# Tuning a minibinder against an amphibian transcobalamin-like protein

The target was a transcobalamin-like C-terminal domain-containing protein from Amphibia.

Target sequence: MLENMPLILHWTAFLILVSYPGVFNEATPLISVEYTIVNNLMGENFKHSIQVLVPEGSVLLQVMKKAAEIRPKEFSFSTEETSLGPFVTAINNLSGSSNEKTYWQFFSEERPLEEGVGTYKTYNKEHILAIFSKF

Starting minibinder: SEIKKIVELAKRVKKNGSESDKKELKRLMKENGIGGEFDLALLFMFDDFTPEELEEALEKHIKERQKQ

Computed backbone of the complex, before any changes:
Amino acid sequence: MLENMPLILHWTAFLILVSYPGVFNEATPLISVEYTIVNNLMGENFKHSIQVLVPEGSVLLQVMKKAAEIRPKEFSFSTEETSLGPFVTAINNLSGSSNEKTYWQFFSEERPLEEGVGTYKTYNKEHILAIFSKF
Amino acid sequence: SEIKKIVELAKRVKKNGSESDKKELKRLMKENGIGGEFDLALLFMFDDFTPEELEEALEKHIKERQKQ
């Protein structure tokens, strides 16, 4: 039903929806992103994975928000705004610390991300990994 | 070097975030493949590094990413 079953069943409704303001996003297909959080560094170890559906073109922050909506106990997170965008300070109540030089490091398909969570655009069937890491 | 400029701009933005400095910093970081969570943590969240330590850490991290 996430594929806008009413829109598919109503091809004439699709044409109507395109004709009114703010509807362009309804034609955007959903993509599936696997999002895993891992801590083996501090406190109680954990590893949690979730599959989330987001519109194509969604940034990683939107994936994280969807995960937190579905499973808030494990996937809740905090950000701090920087002059360069949001910085993830905590996931699953585990906060990074400048004193301990710990932070949440993000990877896509085993490659460290070179963009922050507010700008990195996800893609279908991508595997995102957040690992609690130390410098 | 551009890494040195990035570190100097980041420290200035952290203290006195003028809009022109922020724009230039974003441009330089994008051109050098800098902007991930490690880079943001290093430049903005950790207060106990000298400029030289920041430059060294960024250069090392960039080199490691290029070794894919």

All structures and effects on binding described here were computed, and none was measured.

## Helix 3 and the loop leading into it

The first variant, p.Val13Leu/p.Leu40Pro, ranked lower than the starting binder, which remained the working design. Binder Leu40 had rested against target Leu84 and Phe87, while Val13 in helix 1 only grazed target Ser83. The mutant could not be placed on the target with confidence. Proline may have distorted helix 3, though neither mutation was tested alone.

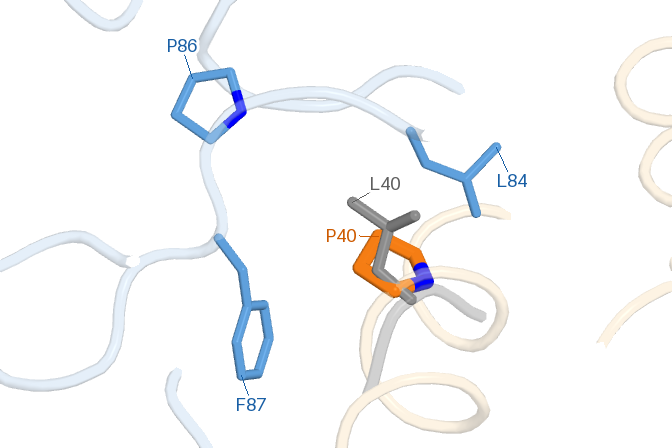
The p.Leu40Pro mutation, with the old side chain in gray, the new one in orange, and target Leu84, Pro86 and Phe87 in blue. Only one of the repeated predictions is pictured each time, with dashes for its possible hydrogen bonds; the text goes by what most predictions agree on, which may be fewer bonds.

Farther along helix 3, p.Phe46Glu was predicted to be tolerated. The phenylalanine had touched target Ser98 and Phe135, whereas glutamate found no lasting partner. Those contacts seemed dispensable, but with no clear gain, Phe46 stayed.

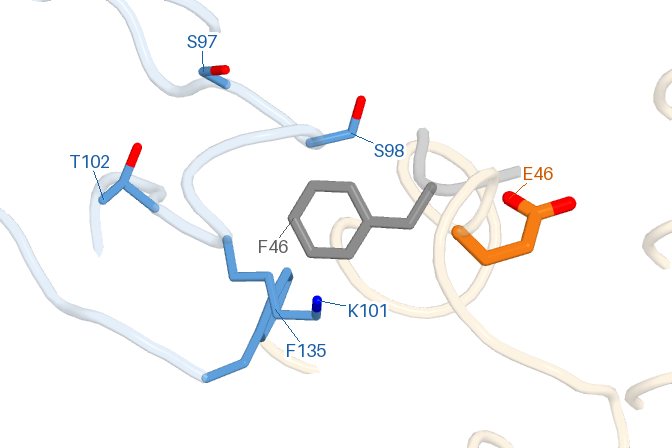
The p.Phe46Glu mutation near target Ser98, Lys101 and Phe135.

With p.Met45Phe, predicted binding was much stronger, and this became the working design. Methionine had lain against target Glu80 and Phe87. The new ring kept Phe87 and reached target Ser97, Ser98 and Phe135, suggesting that a broad, rigid side chain filled this partly aromatic surface better. In helix 4, binder Ala57 also met target Phe135, and binder Arg65 met target Pro112.

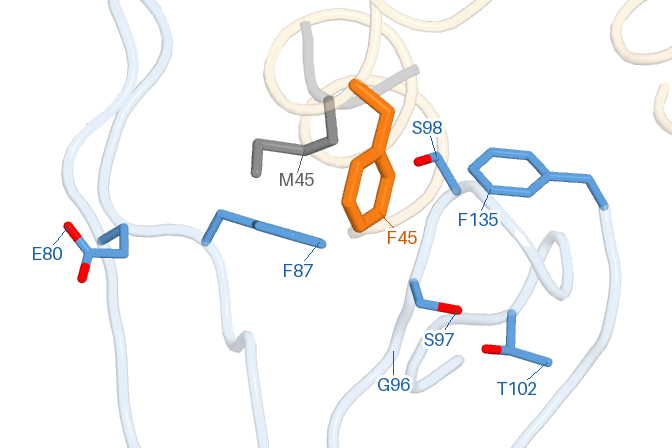
The p.Met45Phe mutation among target Glu80, Phe87, Ser97, Ser98 and Phe135.

At the same position, p.Phe45Lys ranked far lower. Lysine formed a salt bridge with target Glu80 and still touched Phe87, but gave up target Ser97, Ser98 and Phe135. Binder Lys22 also lost its packing against target Ser83 and Leu84. A charge pair apparently could not replace the ring's wider coverage, so Phe45 was retained.

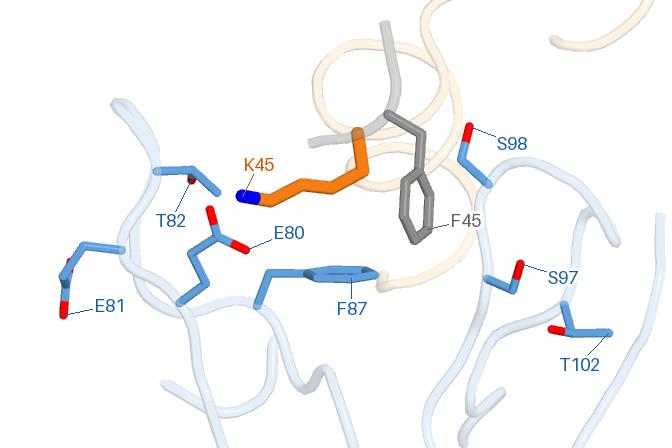
The p.Phe45Lys mutation with target Glu80, Phe87, Ser97 and Ser98.

The modelled interface deteriorated with p.Gly35Ser/p.Phe38Ser, and the pair was dropped. In the binder's loop, Gly35 had only brushed target Leu113 and Glu114, while Ser35 hydrogen-bonded to the Glu114 backbone. Binder Ser38 still touched target Tyr103 and Phe135, as the phenylalanine had, but offered those rings much less surface. Nearby, binder Glu37 lost its hydrogen bond to the backbone of target Val88.

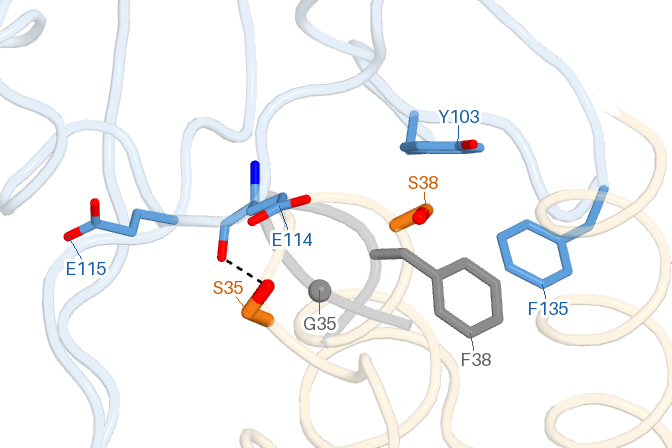
The p.Gly35Ser/p.Phe38Ser mutations beside target Tyr103, Glu114 and Phe135.

On its own, p.Phe38Ser was predicted to be severely damaging. Serine kept target Tyr103 but lost Phe135, and binder Glu37 again let go of the target's Val88 backbone. Phe38 stayed, its ring probably both covering the target's aromatic residues and steadying its neighbour. The contacts did not settle why the preceding double mutant fared less badly, though the extra hydrogen bond from binder Ser35 may have helped.

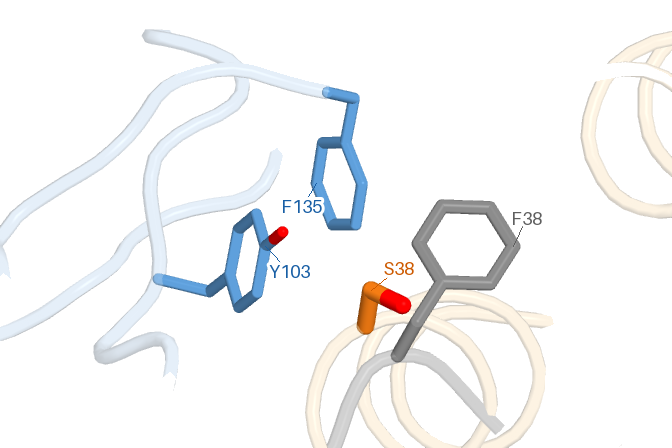
The p.Phe38Ser mutation facing target Tyr103 and Phe135.

The p.Gly36Asp/p.Leu40Tyr variant was much less likely to bind, by the model, and was set aside. Binder Gly36 had formed a main-chain hydrogen bond with target Glu114, whereas aspartate only skimmed that acidic loop. Binder Tyr40 spread beyond leucine's footprint to target Gly85, Pro86 and Gly116 and hydrogen-bonded to the Leu84 backbone. The lost glycine bond, charge repulsion or crowding by tyrosine could each have contributed.

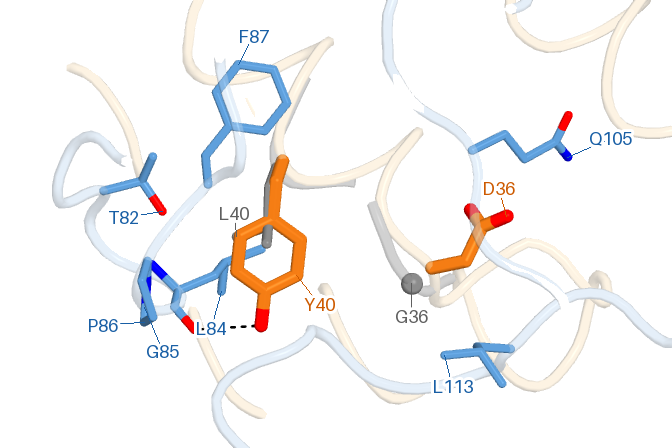
The p.Gly36Asp/p.Leu40Tyr mutations with target Leu84, Pro86, Phe87, Gln105 and Leu113.

## Around the target's C-terminus

In helix 4, p.Lys60Glu left predicted binding about the same and was not adopted. Lysine had leaned on the target's terminal Phe135 and hydrogen-bonded to its backbone, while glutamate made no consistent contact. A salt bridge appeared between binder Arg65 and target Glu114, possibly offsetting the loss.

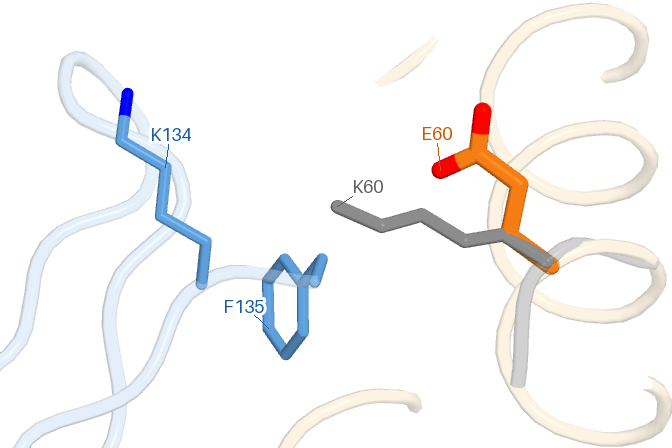
The p.Lys60Glu mutation next to target Lys134 and Phe135.

The loop mutation p.Phe49Met ranked about level with the working design, which kept Phe49. Methionine held on to target Phe135 but lacked the ring's contacts with target Ser98 and Lys101, and binder Asp48 lost its hydrogen bond to that serine. Binder Arg65 again paired with target Glu114. A flexible hydrophobic side chain seemed adequate here.

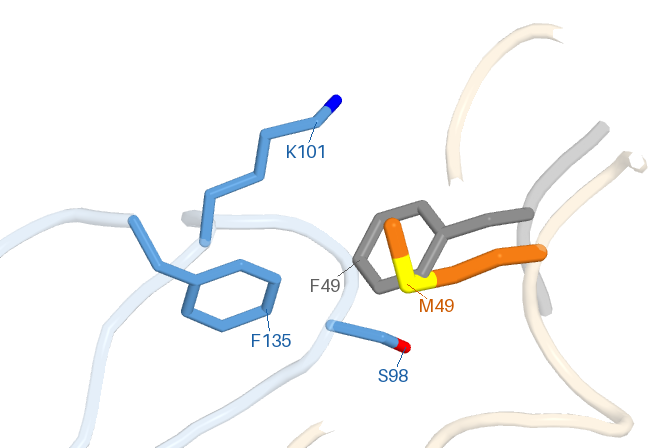
The p.Phe49Met mutation near target Ser98, Lys101 and Phe135.

## The target's strands and their surroundings

The modelled interface improved with p.Glu37Gln, which joined Phe45 in the working design. At the start of helix 3, glutamate had hydrogen-bonded to the backbones of target Val88 and Val117. Glutamine bonded to those of target Val88 and Trp104, settling among Phe87, Tyr103 and Phe106. Its amide can donate as well as accept hydrogen bonds, and a neutral group is probably easier to bury among aromatic residues than a charged one.

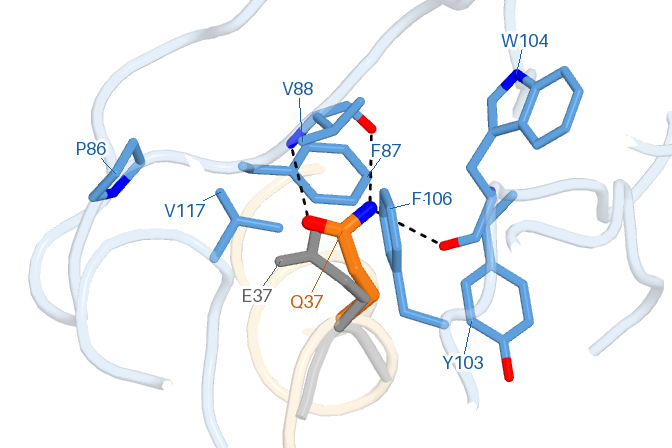
The p.Glu37Gln mutation among target Phe87, Val88, Tyr103, Trp104, Phe106 and Val117.

In helix 2, p.Lys26Arg made little difference to the ranking and was not carried forward. Both side chains lay against target Leu84, consistent with one long, positively charged residue standing in for another.

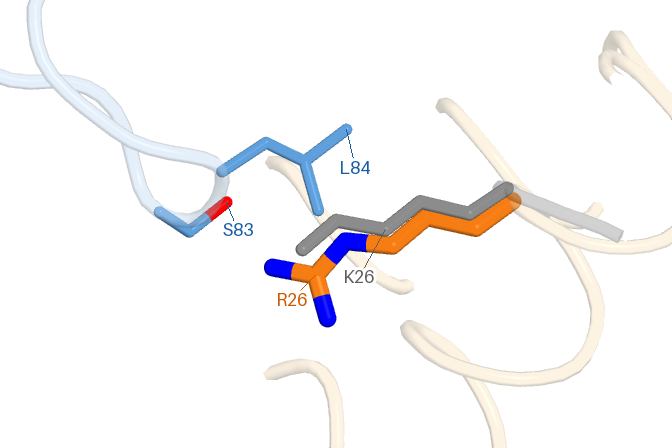
The p.Lys26Arg mutation beside target Ser83 and Leu84.

The helix 4 mutation p.His61Gln was predicted to be tolerated. Glutamine preserved histidine's hydrogen bond to target Tyr103 but not its contact with target Phe135, which therefore seemed to contribute little. The working design kept His61.

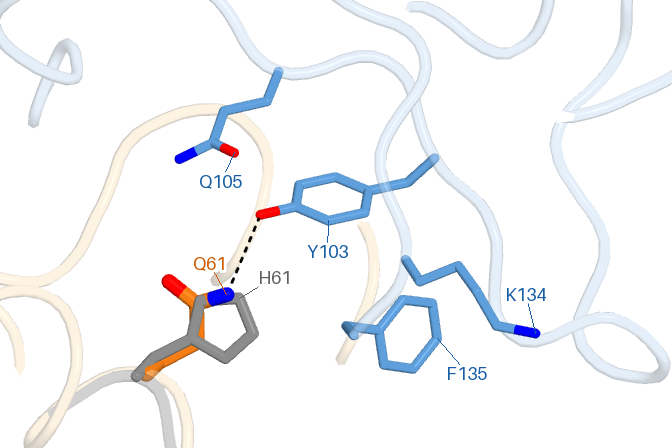
The p.His61Gln mutation with target Tyr103 and Phe135.

Predicted binding was weaker with p.Ala41Ile, so alanine stayed. Both residues touched target Phe87, Tyr103 and Phe135 from the middle of helix 3, but helix 4 lost contacts. Binder Glu53 no longer formed a salt bridge with target Lys101, and target Phe135 lost its contact with binder Ala57 and its backbone hydrogen bond from binder Lys60. The bulkier, branched side chain may have wedged the two surfaces apart.

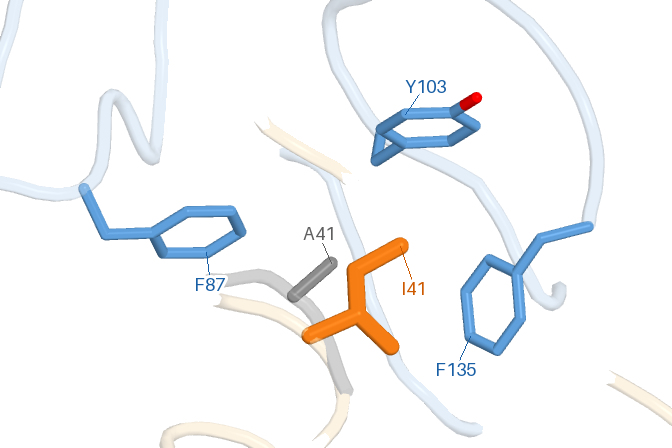
The p.Ala41Ile mutation facing target Phe87, Tyr103 and Phe135.

## Along the target's Thr82 to Phe87 stretch

The p.Phe44Met/p.Phe49Gln variant ranked lower and was discarded. Binder Phe44 had covered target Glu80, Thr82, Phe87 and Thr89, whereas methionine reached only Leu84. Binder Gln49 merely grazed target Lys101, leaving Ser98 and Phe135 behind. Removing the rings likely cost useful packing, but the effect could not be assigned to either mutation.

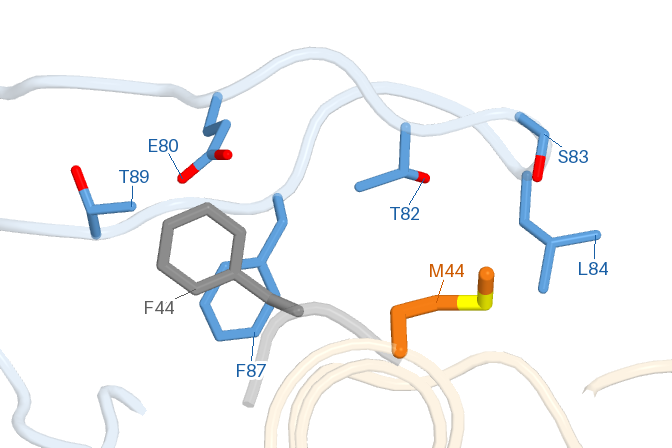
The p.Phe44Met mutation near target Glu80, Thr82, Leu84, Phe87 and Thr89.

By the model, p.Leu40Ala/p.His61Met was about as likely to bind as the working design, and it was not kept. Binder Ala40 retained target Phe87 but lost Leu84, while binder Met61 touched target Phe135 without histidine's hydrogen bond to Tyr103. New contacts from binder Leu25 to target Leu84 and from binder Lys30 to target Glu114 may have compensated.

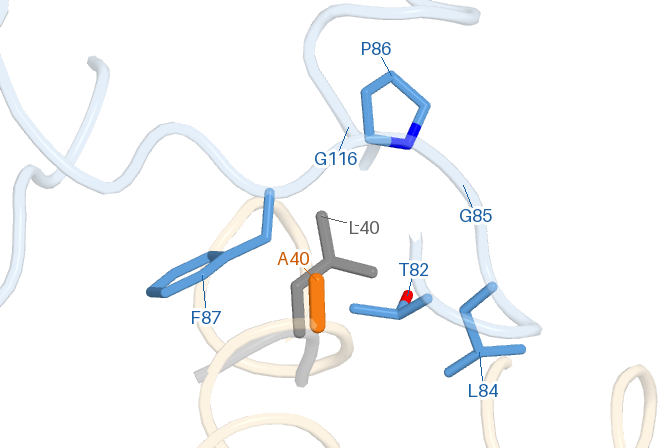
The p.Leu40Ala mutation with target Thr82, Leu84 and Phe87.

With p.Leu43Phe in helix 3, the modelled interface held steady. The ring kept leucine's contact with target Leu84 and added Thr82, while target Phe135 gained binder Leu42 as a partner and lost binder Ala57. The added bulk brought no clear benefit, and Leu43 remained.

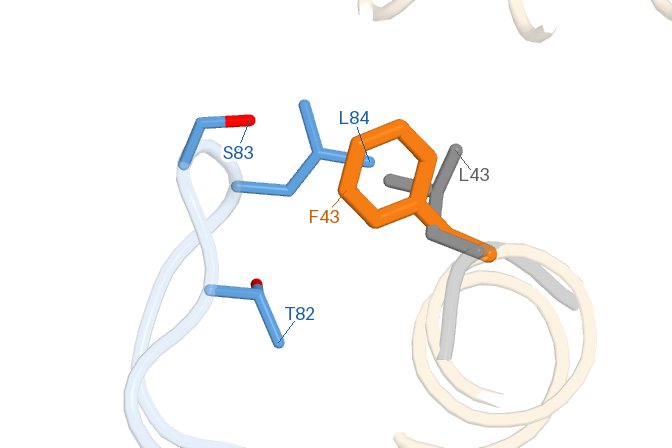
The p.Leu43Phe mutation beside target Thr82, Ser83 and Leu84.

Predicted binding hardly changed with p.Leu40Thr, which was not adopted. Threonine touched target Leu84 and Phe87 just as leucine had, suggesting that this position did not need a large hydrophobic side chain.

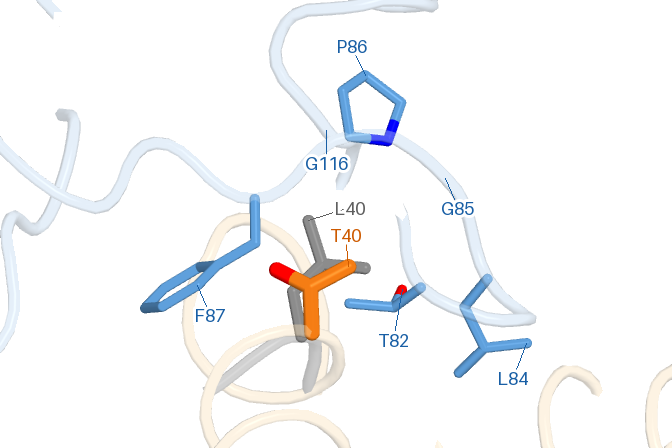
The p.Leu40Thr mutation near target Thr82, Leu84 and Phe87.

In helix 2, p.Lys22Trp was predicted to be damaging, and lysine was retained. Tryptophan still lay against target Ser83 and Leu84 but lacked lysine's hydrogen bond to the Ser83 backbone. Binder Phe45 also slipped off target Phe87, so the large ring may have shifted the binder as well as removing a polar contact.

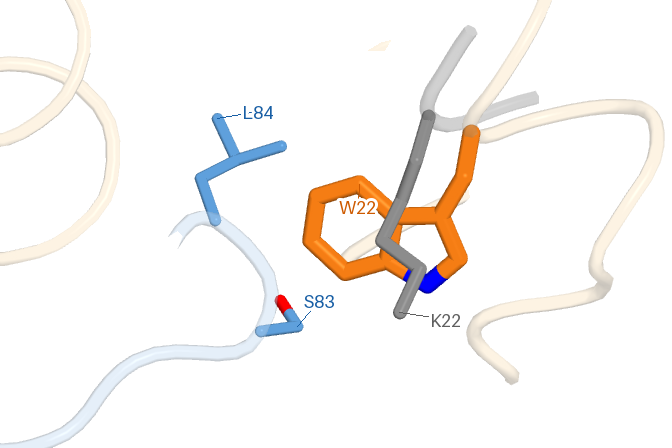
The p.Lys22Trp mutation next to target Ser83 and Leu84.

The p.Leu40Asn/p.Phe49Tyr variant ranked higher and became the working design. Binder Asn40 stayed against target Phe87 and traded leucine's contact with Leu84 for a hydrogen bond to target Thr82. Binder Tyr49 kept the phenylalanine's partners, target Ser98, Lys101 and Phe135. That terminal residue gained packing from binder Leu42 and lost it from binder Phe45 and Lys60. The new hydrogen bond was a plausible source of the gain, but neither mutation was tested separately.

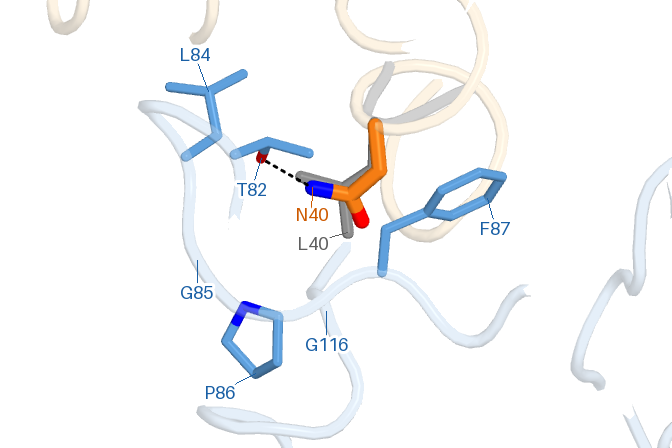
The p.Leu40Asn mutation with target Thr82, Leu84 and Phe87.

## The interface as a whole

The best design overall carried p.Glu37Gln/p.Leu40Asn/p.Met45Phe/p.Phe49Tyr. It ranked far higher than the starting binder, and its interface was predicted with confidence.

Final sequence: SEIKKIVELAKRVKKNGSESDKKELKRLMKENGIGGQFDNALLFFFDDYTPEELEEALEKHIKERQKQ

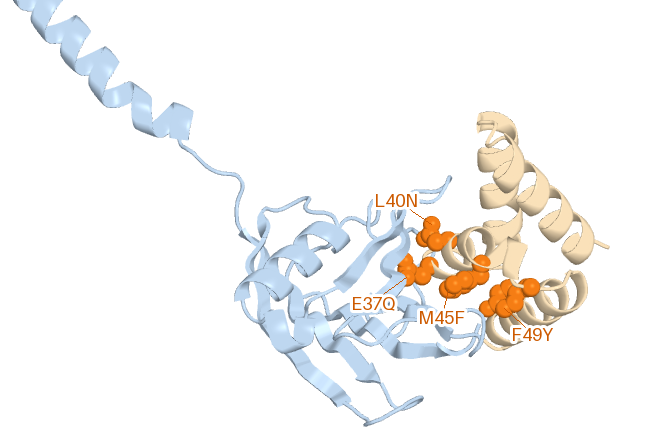
The final complex, with the target in pale blue, the binder in pale orange and the side chains that differ from the start as orange spheres.

The predictions favored a binder whose helix 3 fitted closely against target Phe87, Tyr103 and Phe135. The clearest preferences in the binder were for phenylalanine at positions 38 and 45, a small alanine at 41, and a neutral glutamine at 37 that hydrogen-bonded to the backbones of target Val88 and Trp104. Binder Asn40 and Tyr49 were favored as a pair, combining a hydrogen bond to target Thr82 with a ring beside target Lys101 and Phe135. Binder Lys22, bonded to the target's Ser83 backbone, was worth keeping, as were binder Gly36 and Phe44 on the less direct evidence of double mutants.

Binder positions 26, 43, 46, 60 and 61 tolerated the replacements tried. The single changes to avoid, by the model, were serine at 38, lysine at 45, isoleucine at 41 and tryptophan at 22. Proline or tyrosine at 40, aspartate at 36, methionine at 44 and glutamine at 49 also called for caution, although each was seen only alongside another mutation.